Designing a nanobody against a mixed-charge patch on an ABM domain

How does one small protein grip a surface that is greasy in one spot, negatively charged in the next and positively charged beside that? The target, the ABM domain-containing protein from Sphingomonadales, poses this problem. Its site combines helices, a flexible-looking loop and a strand, so a binder must match oil with oil and charge with opposite charge, and leave no charge facing its like. The binder is a nanobody, which reaches out with three loops, CDR1, CDR2 and CDR3. Everything here, structures and outcomes alike, comes from computation; nothing was measured at the bench.

The target's sequence: MAFSFLSRFRIKGECEDEFLALAREMEVLAQQEPGTLHYKFFRLAEPGMFAVHESFVDQQADEAHMAYAHNRPLIARIVDCMDGAYERELLFDLEPHPKG
The starting nanobody, which is the first reference: QVQLVESGGGLVQAGGSLRLSCAASGRTSSLDAMGWFRQAQGKEREFVATIDWRYGKKYYTNSVKGRFTISRDDATNTVYLQMNSLKPEDTAIYYCAAIKENLVISPDSEEHYDYWGQGTQVTVSS

This is the structural model for those sequences.
Amino acid sequence: MAFSFLSRFRIKGECEDEFLALAREMEVLAQQEPGTLHYKFFRLAEPGMFAVHESFVDQQADEAHMAYAHNRPLIARIVDCMDGAYERELLFDLEPHPKG
Amino acid sequence: QVQLVESGGGLVQAGGSLRLSCAASGRTSSLDAMGWFRQAQGKEREFVATIDWRYGKKYYTNSVKGRFTISRDDATNTVYLQMNSLKPEDTAIYYCAAIKENLVISPDSEEHYDYWGQGTQVTVSS
Repeated sequence: MAFSFLSRFRIKGECEDEFLALAREMEVLAQQEPGTLHYKFFRLAEPGMFAVHESFVDQQADEAHMAYAHNRPLIARIVDCMDGAYERELLFDLEPHPKG
Repeated sequence: QVQLVESGGGLVQAGGSLRLSCAASGRTSSLDAMGWFRQAQGKEREFVATIDWRYGKKYYTNSVKGRFTISRDDATNTVYLQMNSLKPEDTAIYYCAAIKENLVISPDSEEHYDYWGQGTQVTVSS
């Protein structure tokens, strides 16, 4: 079963342009990661609020994503851009169709 | 399945410093955050500080911000609370706490913490 989650967060107004550039770069890099199934940022309806949907083949693939040298400084800067806490919700595939 | 063991408490004069440690053992790979709560005599337990495991993001209650620093050592699954410029009102039992595998939605809400240590006494004399 894939390891997937949705994170929601606020971005500081003075950081928004930088955040958007970092988010685009992260999406491009994620396309090259062998264990990363989906990685995409979204704007939410409330101004200043954003989300990222992340999906990995397993939890170890998420750990690898977090450990890539190219990702580490980008992730750190994105987290610095956040205003307050983030919310993360684990996502599970719908059953009853077992995976083959 | 996760055990938390606090250390570093003690008696210190106002203006002094202490460093608390909390070592986690067991199935620690599923932890999302670790932090500290404190309970003064006759009061409800209150949030002090938390650090999340995924990003290392740090959260502090307002009364300790600028004086306390939370940090972690990934190699030993240990979280530290460096407490500087201590005041008599910081006197309390300090509890280590950890969140298992769900998002830290409200790091200051103790109902979101799944594991708790036994507590260590910090006493700040005037």

Residues are counted straight along each chain. In the starting model, the binder's Asp32 (CDR1) forms a salt bridge with the target's Arg88. In CDR2, Asp52 hydrogen-bonds to the target's Tyr86, Arg54 sits among acidic and greasy residues, Tyr55 covers a greasy patch, and Lys57 and Tyr59 lie against Val79 and Ala85. In CDR3, Leu103 and Ile105 rest on the strand at Glu87 and Arg88. Each variant below changes the current reference, and replaces it only if it ranks higher.

1. Can an aromatic ring stand in for a positive charge? The variant combines R54Y in CDR2 with K100R in CDR3. The binder's Arg54 makes salt bridges with the target's Glu54 and Asp62 and lies against Phe5 and Met66, though it also sits near the like-charged Arg88. Lys100 has no steady contact. The answer is a predicted loss, and the reference stays. The model of this variant is too uncertain to read new contacts from it. A likely reason is that tyrosine has no positive charge to offer the two acids.

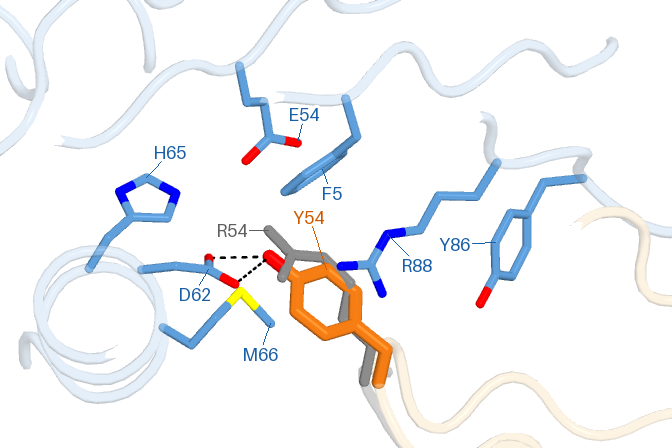
Close-up of R54Y, with the old side chain gray, the new one orange and the target's Phe5, Glu54, Asp62, His65, Met66, Tyr86 and Arg88 blue. In every panel, a dashed line is a polar contact in that particular model; the description keeps to bonds found in a majority of the models.

2. Does the same swap fare differently with another partner? Here R54Y comes with L103G, which trims a CDR3 side chain that lies against the target's Glu87 and Arg88. Arg54 again starts with its salt bridges to the target's Glu54 and Asp62. By the score this variant is inferior too, so the reference is unchanged. Once more the modelled pose is too unsure to show what replaces the old contacts. The missing positive charge at 54 may again matter, but the pair cannot say how much L103G contributes.

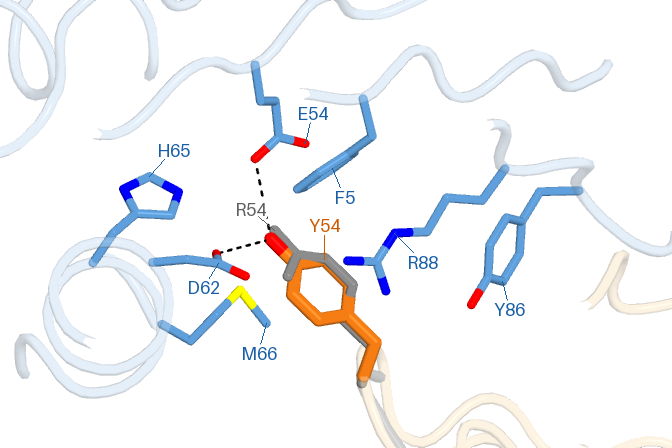
Close-up of R54Y in its second pairing, near the target's Phe5, Glu54, Asp62, His65, Met66, Tyr86 and Arg88.

3. What if position 103 grows instead, while a nearby acid disappears? The variant joins D52G in CDR2 to L103F in CDR3. Asp52 hydrogen-bonds to the target's Tyr86 and lies against it; Leu103 covers part of Glu87 and Arg88. The score calls it a predicted loss, and the reference holds. No trustworthy pose emerges, so the new contacts remain unknown. Glycine has no side chain with which to keep the bond to Tyr86, which is one plausible cost.

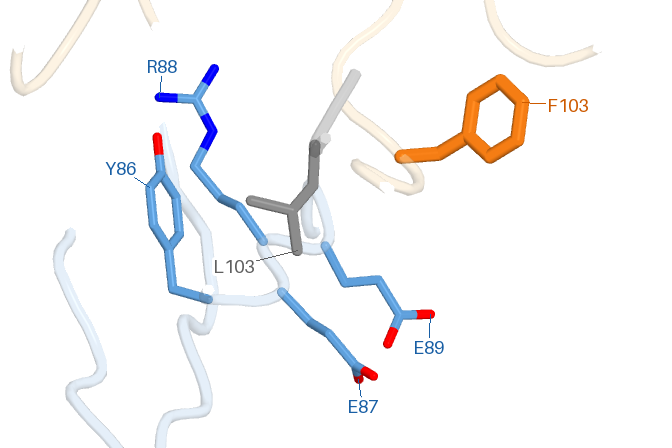
Close-up of L103F, with the variant laid onto the earlier design's pose, near the target's Tyr86, Glu87, Arg88 and Glu89.

4. Can CDR3 give up grease and take on polarity? L103G removes the side chain resting on the target's Glu87 and Arg88, and V104D puts an acid where valine only grazes Ala85 and Tyr86. This variant is superior by the score and becomes the reference. Gly103 now hydrogen-bonds to Arg88 through its own backbone, while the side chain of Asp104 bonds to the backbone of Leu90. Elsewhere, the binder's Lys57 reaches the backbone of Met82, Glu101 bonds to Gln59, and Asn102 touches Phe3. Perhaps polar groups suit the exposed backbone of this strand, though the two swaps share the credit.

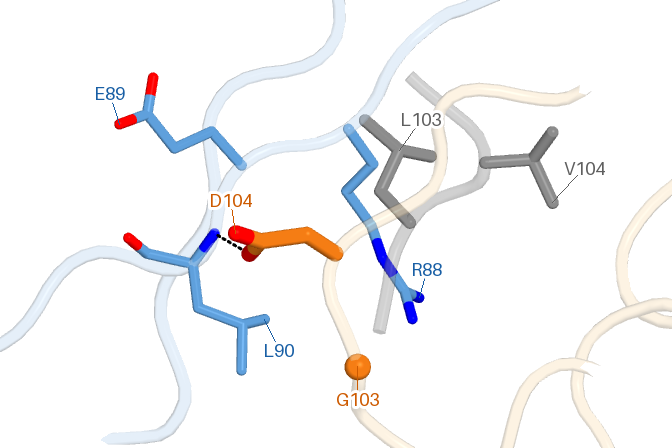
Close-up of L103G and V104D, with the old binder laid onto the new pose, near the target's Arg88, Glu89 and Leu90.

5. Do larger aromatic residues help on both sides of the loop? Y59W enlarges a CDR2 side chain that lies on the target's Ala85. I105Y changes a CDR3 residue that touches Tyr86 and Arg88 and pairs with Arg88 backbone to backbone. A predicted gain follows, and this variant is the new reference. Trp59 bonds to the backbone of the target's Gly84 and spreads over Gly84, Ala85 and Tyr86. Tyr105 keeps the contacts isoleucine had, Ser106 now touches Glu87, and Lys57 loses its bond to Met82. Tyrosine, both aromatic and polar, may suit the Tyr86 and Arg88 pair, but the swaps are not separated.

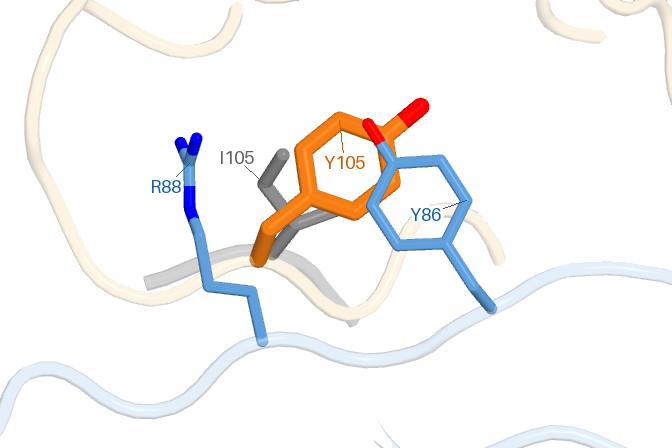
Close-up of I105Y, near the target's Tyr86 and Arg88.

6. Is all that tryptophan surface worth keeping? W59G strips away the side chain over the target's Gly84, Ala85 and Tyr86. With it come K58T in CDR2 and H112N in CDR3, at two positions with no steady contact. The variant proves far superior by the score and takes over as the reference. Gly59 and Thr58 only graze the loop, and Asn112 touches nothing. Yet Lys57 regains its bond to the backbone of Met82 and now lies against Met82 and Gly84, while Ser106 and Pro107 give up their packing on Glu87 and Ala85. Small residues may leave Lys57 more room, although three swaps arrive together.

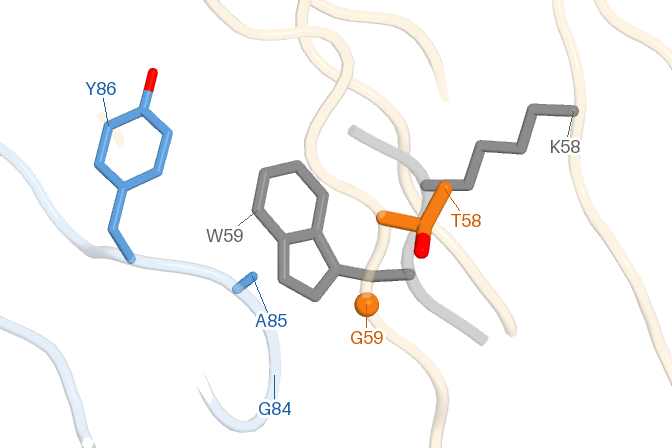
Close-up of W59G and K58T, near the target's Gly84, Ala85 and Tyr86.

7. Can a swap matter where the binder makes no attractive contact? W53F changes a CDR2 residue with no steady contact. D108G removes a CDR3 acid that sits close to the target's Glu87, negative beside negative. The result is a predicted gain, and the reference moves to this variant. Neither Phe53 nor Gly108 makes a steady contact. Relief of the repulsion at Glu87 is a sensible inference, but W53F could also have a share.

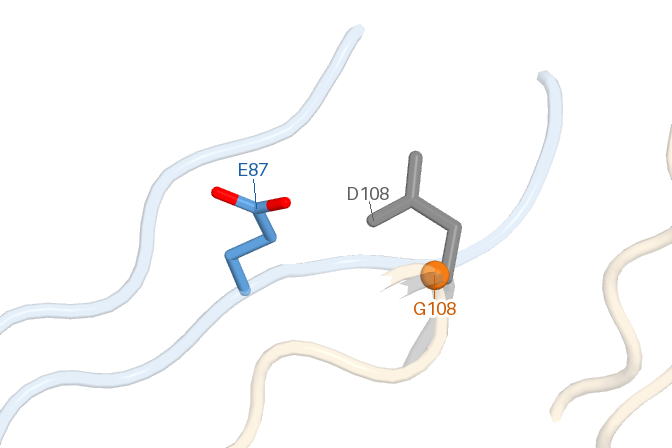
Close-up of D108G, near the target's Glu87.

8. How much can ride on residues that only graze the target? T50V in CDR2 replaces a threonine that brushes Ala85, and P107I in CDR3 replaces a proline lightly touching Ala85, Tyr86 and Glu87. By the score the variant is far inferior, and the reference remains. Val50 loses its light touch, while Ile107 keeps the same ones. The binder's Thr58 gains a backbone pairing with Ala85 and Asn102 gains contact with Phe3 and Gln59, but Lys57 no longer lies on Tyr86. These modest shifts do not explain so large a loss.

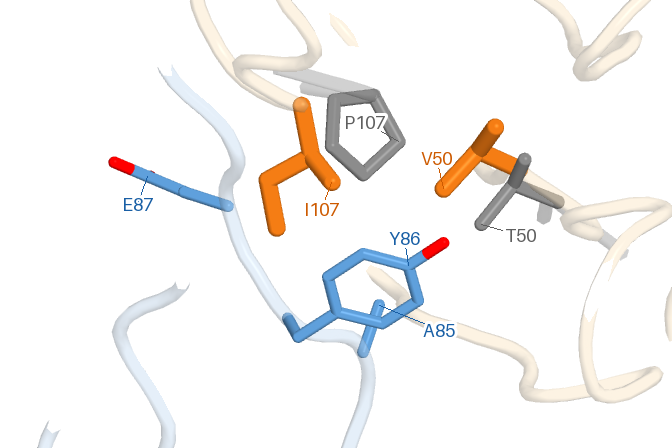
Close-up of P107I and T50V, near the target's Ala85, Tyr86 and Glu87.

9. Are the two tyrosines replaceable by greasy relatives? Y55M changes the CDR2 residue covering the target's Met66, Ile75, Val79 and Tyr86. Y105F removes only a hydroxyl from the CDR3 residue at Tyr86 and Arg88. A large predicted loss is the answer, so the reference stands. Met55 keeps Ile75, Val79 and Tyr86 but drops Met66; Phe105 keeps all its predecessor's contacts, and Arg54 adds Phe5. Both swaps discard a polar hydroxyl, which may count, though the contacts explain little of the drop.

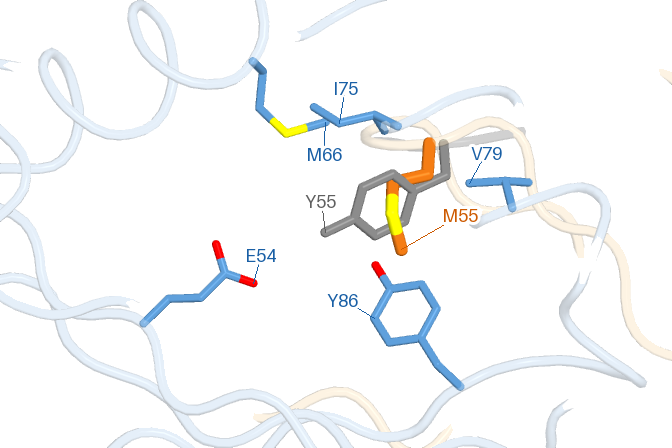
Close-up of Y55M, near the target's Glu54, Met66, Ile75, Val79 and Tyr86.

10. Which matters here, the charge or the exact length of the side chain? D52E lengthens the CDR2 acid that bonds to the target's Tyr86, and R54S swaps the arginine bridging Glu54 and Asp62 for a short, neutral serine. The variant falls far below the reference, which is kept. Glu52 still touches Tyr86 but loses the hydrogen bond, and Ser54 reaches nothing steadily. Tyr55 and Lys57 lose contact with Tyr86, while Asn102 gains Phe3 and Gln59. The lost salt bridges offer a reasonable explanation, with D52E's share unknown.

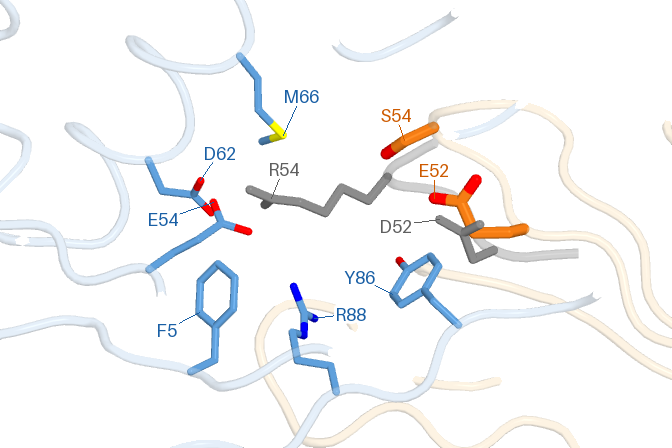
Close-up of R54S and D52E, near the target's Glu54, Phe5, Asp62, Met66, Tyr86 and Arg88.

11. Will the loop accept a ring at 59 again, alongside a positive charge at 105? G59F fills a CDR2 position that just grazes the target's Ala85. Y105K replaces the tyrosine that touches Tyr86 and Arg88 and pairs with the latter's backbone. The computed ranking drops sharply, and the reference is retained. The pose is too doubtful to list new contacts. Lysine beside Arg88 would place like charges together, a possible cause that the pairing with G59F leaves unproven.

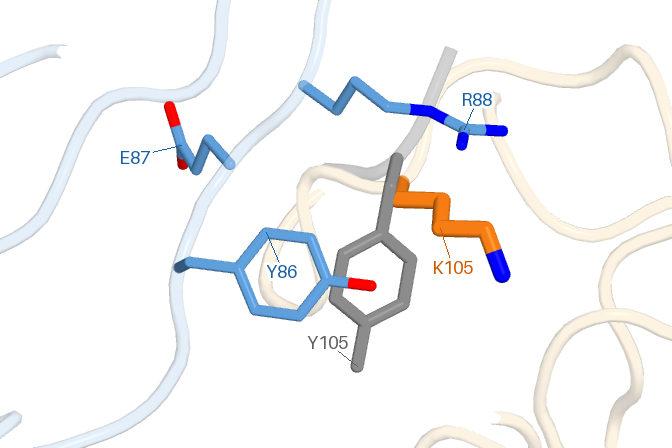
Close-up of Y105K, with the variant laid onto the earlier design's pose, near the target's Tyr86, Glu87 and Arg88.

12. Can near look-alikes do the same work? D32N neutralizes the CDR1 acid bridged to the target's Arg88, N102Q lengthens the CDR3 amide bonded to Gln59, and Y105L trades the ring for a greasy branch. A predicted loss results, and the reference carries on. Asn32 merely grazes Arg88, Gln102 grazes Gln59 and Leu90, and Leu105 keeps the old contacts. Glu101 gains a bond to Gln59, but Gly103 loses its backbone bond to Arg88, and Asp104 now crowds the like-charged Glu89. Losing the salt bridge at 32 is a likely contributor among three swaps.

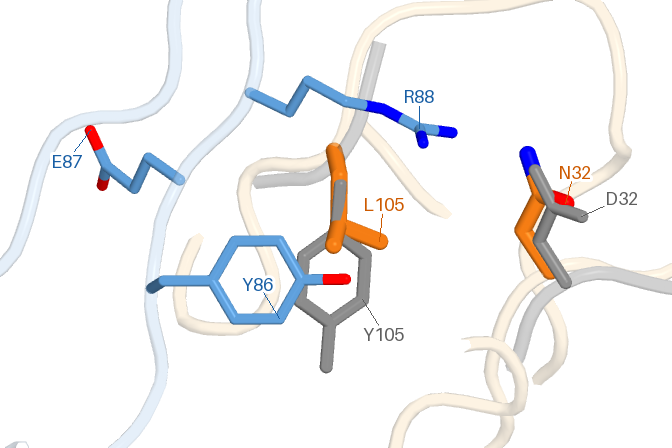
Close-up of Y105L and D32N, near the target's Tyr86, Glu87 and Arg88.

13. Could a tyrosine take over from the lysine at 57? In CDR2, Lys57 bonds to the backbone of the target's Val79 and Met82 and lies against both, as well as Gly84 and Tyr86. K57Y replaces it, while G59N adds a polar side chain near Ala85. The variant is inferior by a wide margin, leaving the reference in place. Tyr57 touches Met82, Gly84 and Tyr86 and bonds to the backbone of Gly84; Asn59 grazes Ala85 and Tyr86. Asp104 now touches Glu89, but Asp52 loses both its bond and its packing on Tyr86. One polar link where lysine had two may be part of the cost.

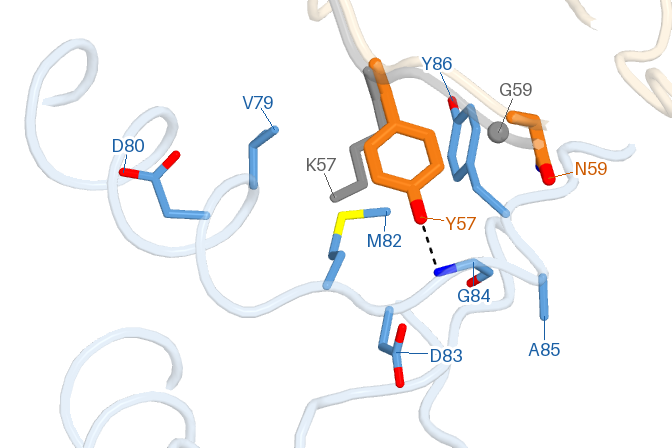
Close-up of K57Y and G59N, near the target's Val79, Asp80, Met82, Asp83, Gly84, Ala85 and Tyr86.

14. Does CDR3 profit from two branched, greasy residues? G103I adds bulk where glycine's backbone bonds to the target's Arg88, and Y105I restores the starting residue at 105. The score records a predicted loss, without displacing the reference. Both isoleucines preserve the contacts of the residues they replace. What changes is Asp104, which now packs against Glu89, acid against acid. That repulsion may be one reason.

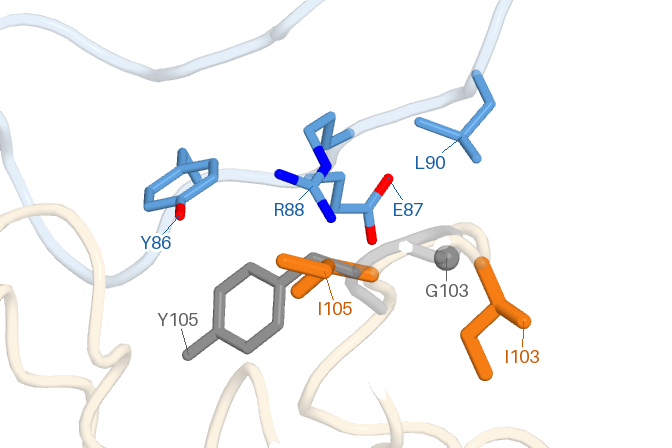
Close-up of Y105I and G103I, near the target's Tyr86, Glu87, Arg88 and Leu90.

15. What if Y105I comes with a longer, charged neighbor instead? N102E replaces the asparagine bonded to the target's Gln59, and Tyr105 again yields its place at Tyr86 and Arg88. This variant also ranks below the reference, which does not change. Glu102 keeps the bond to Gln59 and packs on it, and Ile105 keeps every contact. Asp104 now touches Glu89 and Pro107 touches Ala85, while Lys57 leaves Tyr86. On contacts alone the loss is hard to explain; isoleucine's lack of a polar, aromatic ring is only a possibility.

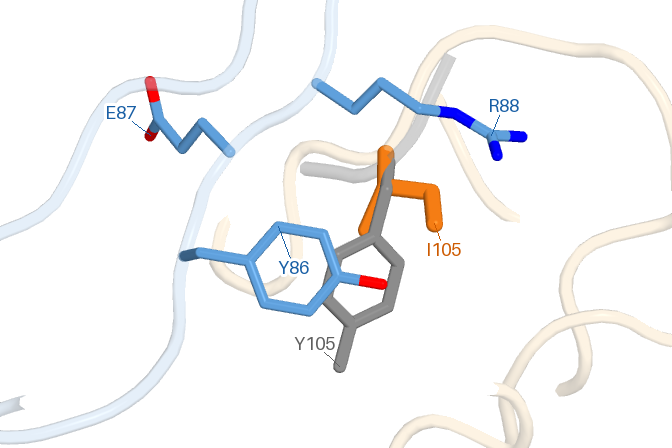
Close-up of Y105I, near the target's Tyr86, Glu87 and Arg88.

16. Is a single methyl group harmless at the glycines? G59A and G103A each add one, at the positions near the target's Ala85 and bonded to Arg88, and Y105K returns lysine to the tyrosine's place. The predicted loss is large, and the reference survives. Ala59 packs on Ala85, but Ala103 only grazes Arg88 and Leu90, without the backbone bond. Lys105 bonds to Tyr86 and keeps its backbone pairing, yet no longer packs on Arg88. Like charge near Arg88 is again a fair suspicion, not a verdict on either alanine.

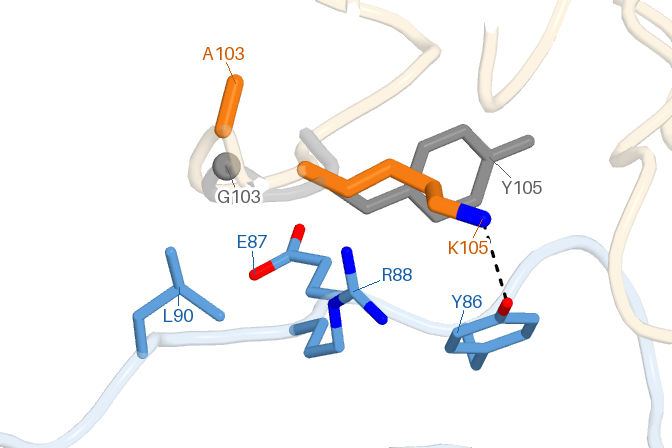
Close-up of Y105K and G103A, near the target's Tyr86, Glu87, Arg88 and Leu90.

17. Can three conservative swaps pass unnoticed? T50L puts a greasy residue where threonine grazes the target's Ala85, D104E lengthens the acid bonded to the backbone of Leu90, and S106T adds a methyl to the serine bonded to Glu87. The variant is far inferior by the score, and the reference is kept. Leu50 touches nothing steadily. Glu104 keeps its bond and packs on Glu89 and Leu90, whereas Thr106 packs on Glu87 without the hydrogen bond. Asn102 gains Phe3 and Gln59, and Lys57 loses Tyr86. The lost bond at 106 may contribute, but it hardly accounts for the size of the drop.

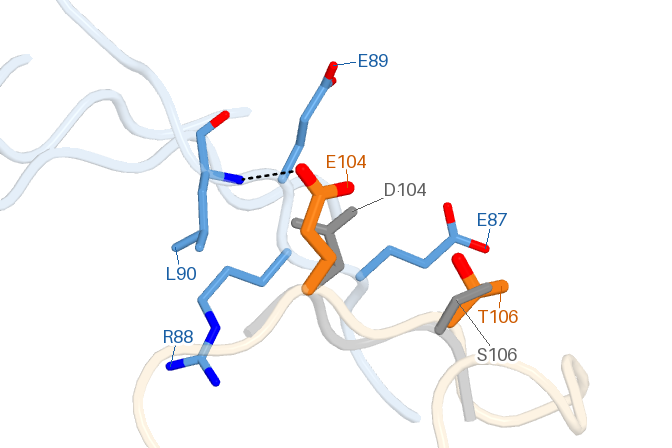
Close-up of D104E and S106T, near the target's Glu87, Arg88, Glu89 and Leu90.

The best design overall is therefore the variant that brought in W53F and D108G, on top of the earlier accepted swaps. It is predicted to be far superior to the starting nanobody, with a confidently modelled interface.

The best design's sequence: QVQLVESGGGLVQAGGSLRLSCAASGRTSSLDAMGWFRQAQGKEREFVATIDFRYGKTGYTNSVKGRFTISRDDATNTVYLQMNSLKPEDTAIYYCAAIKENGDYSPGSEENYDYWGQGTQVTVSS

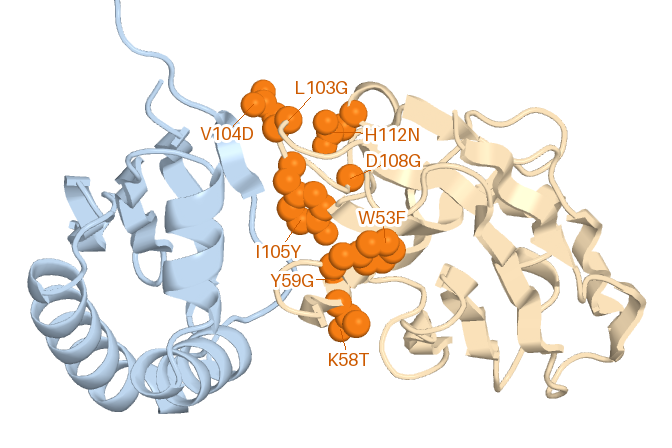
The whole complex, with the target pale blue, the binder pale orange and the side chains that differ from the start shown as orange spheres.

What, then, does this target want from a binder? The predictions favor a positive residue at 54, facing the target's Glu54 and Asp62: tyrosine and serine both rank lower there. They favor acids at 32, for Arg88, and at 52, for Tyr86, where even glutamate comes with a loss. Tyr55 suits the greasy patch of Met66, Ile75 and Val79, and Lys57 suits the loop backbone around Met82. Position 59 seems best small, since glycine arrives with the largest gain, while alanine, asparagine and phenylalanine all appear in losing variants.

In CDR3, the pattern favors glycine at 103 and aspartate at 104 together, meeting the strand through hydrogen bonds. Tyrosine is favored at 105, where phenylalanine, leucine, isoleucine and lysine all accompany losses, even when the contacts look the same. Asn102 and Ser106 are best left as polar partners for Gln59 and Glu87. Thr50 and Pro107 also seem worth keeping, for reasons the contacts do not reveal.

What should be avoided is an acid at 108 near Glu87, extra positive charge beside Arg88 at 105, and bulk at 59. Most of these swaps were tried in company, so each lesson is a computed tendency for its position, not an isolated proof.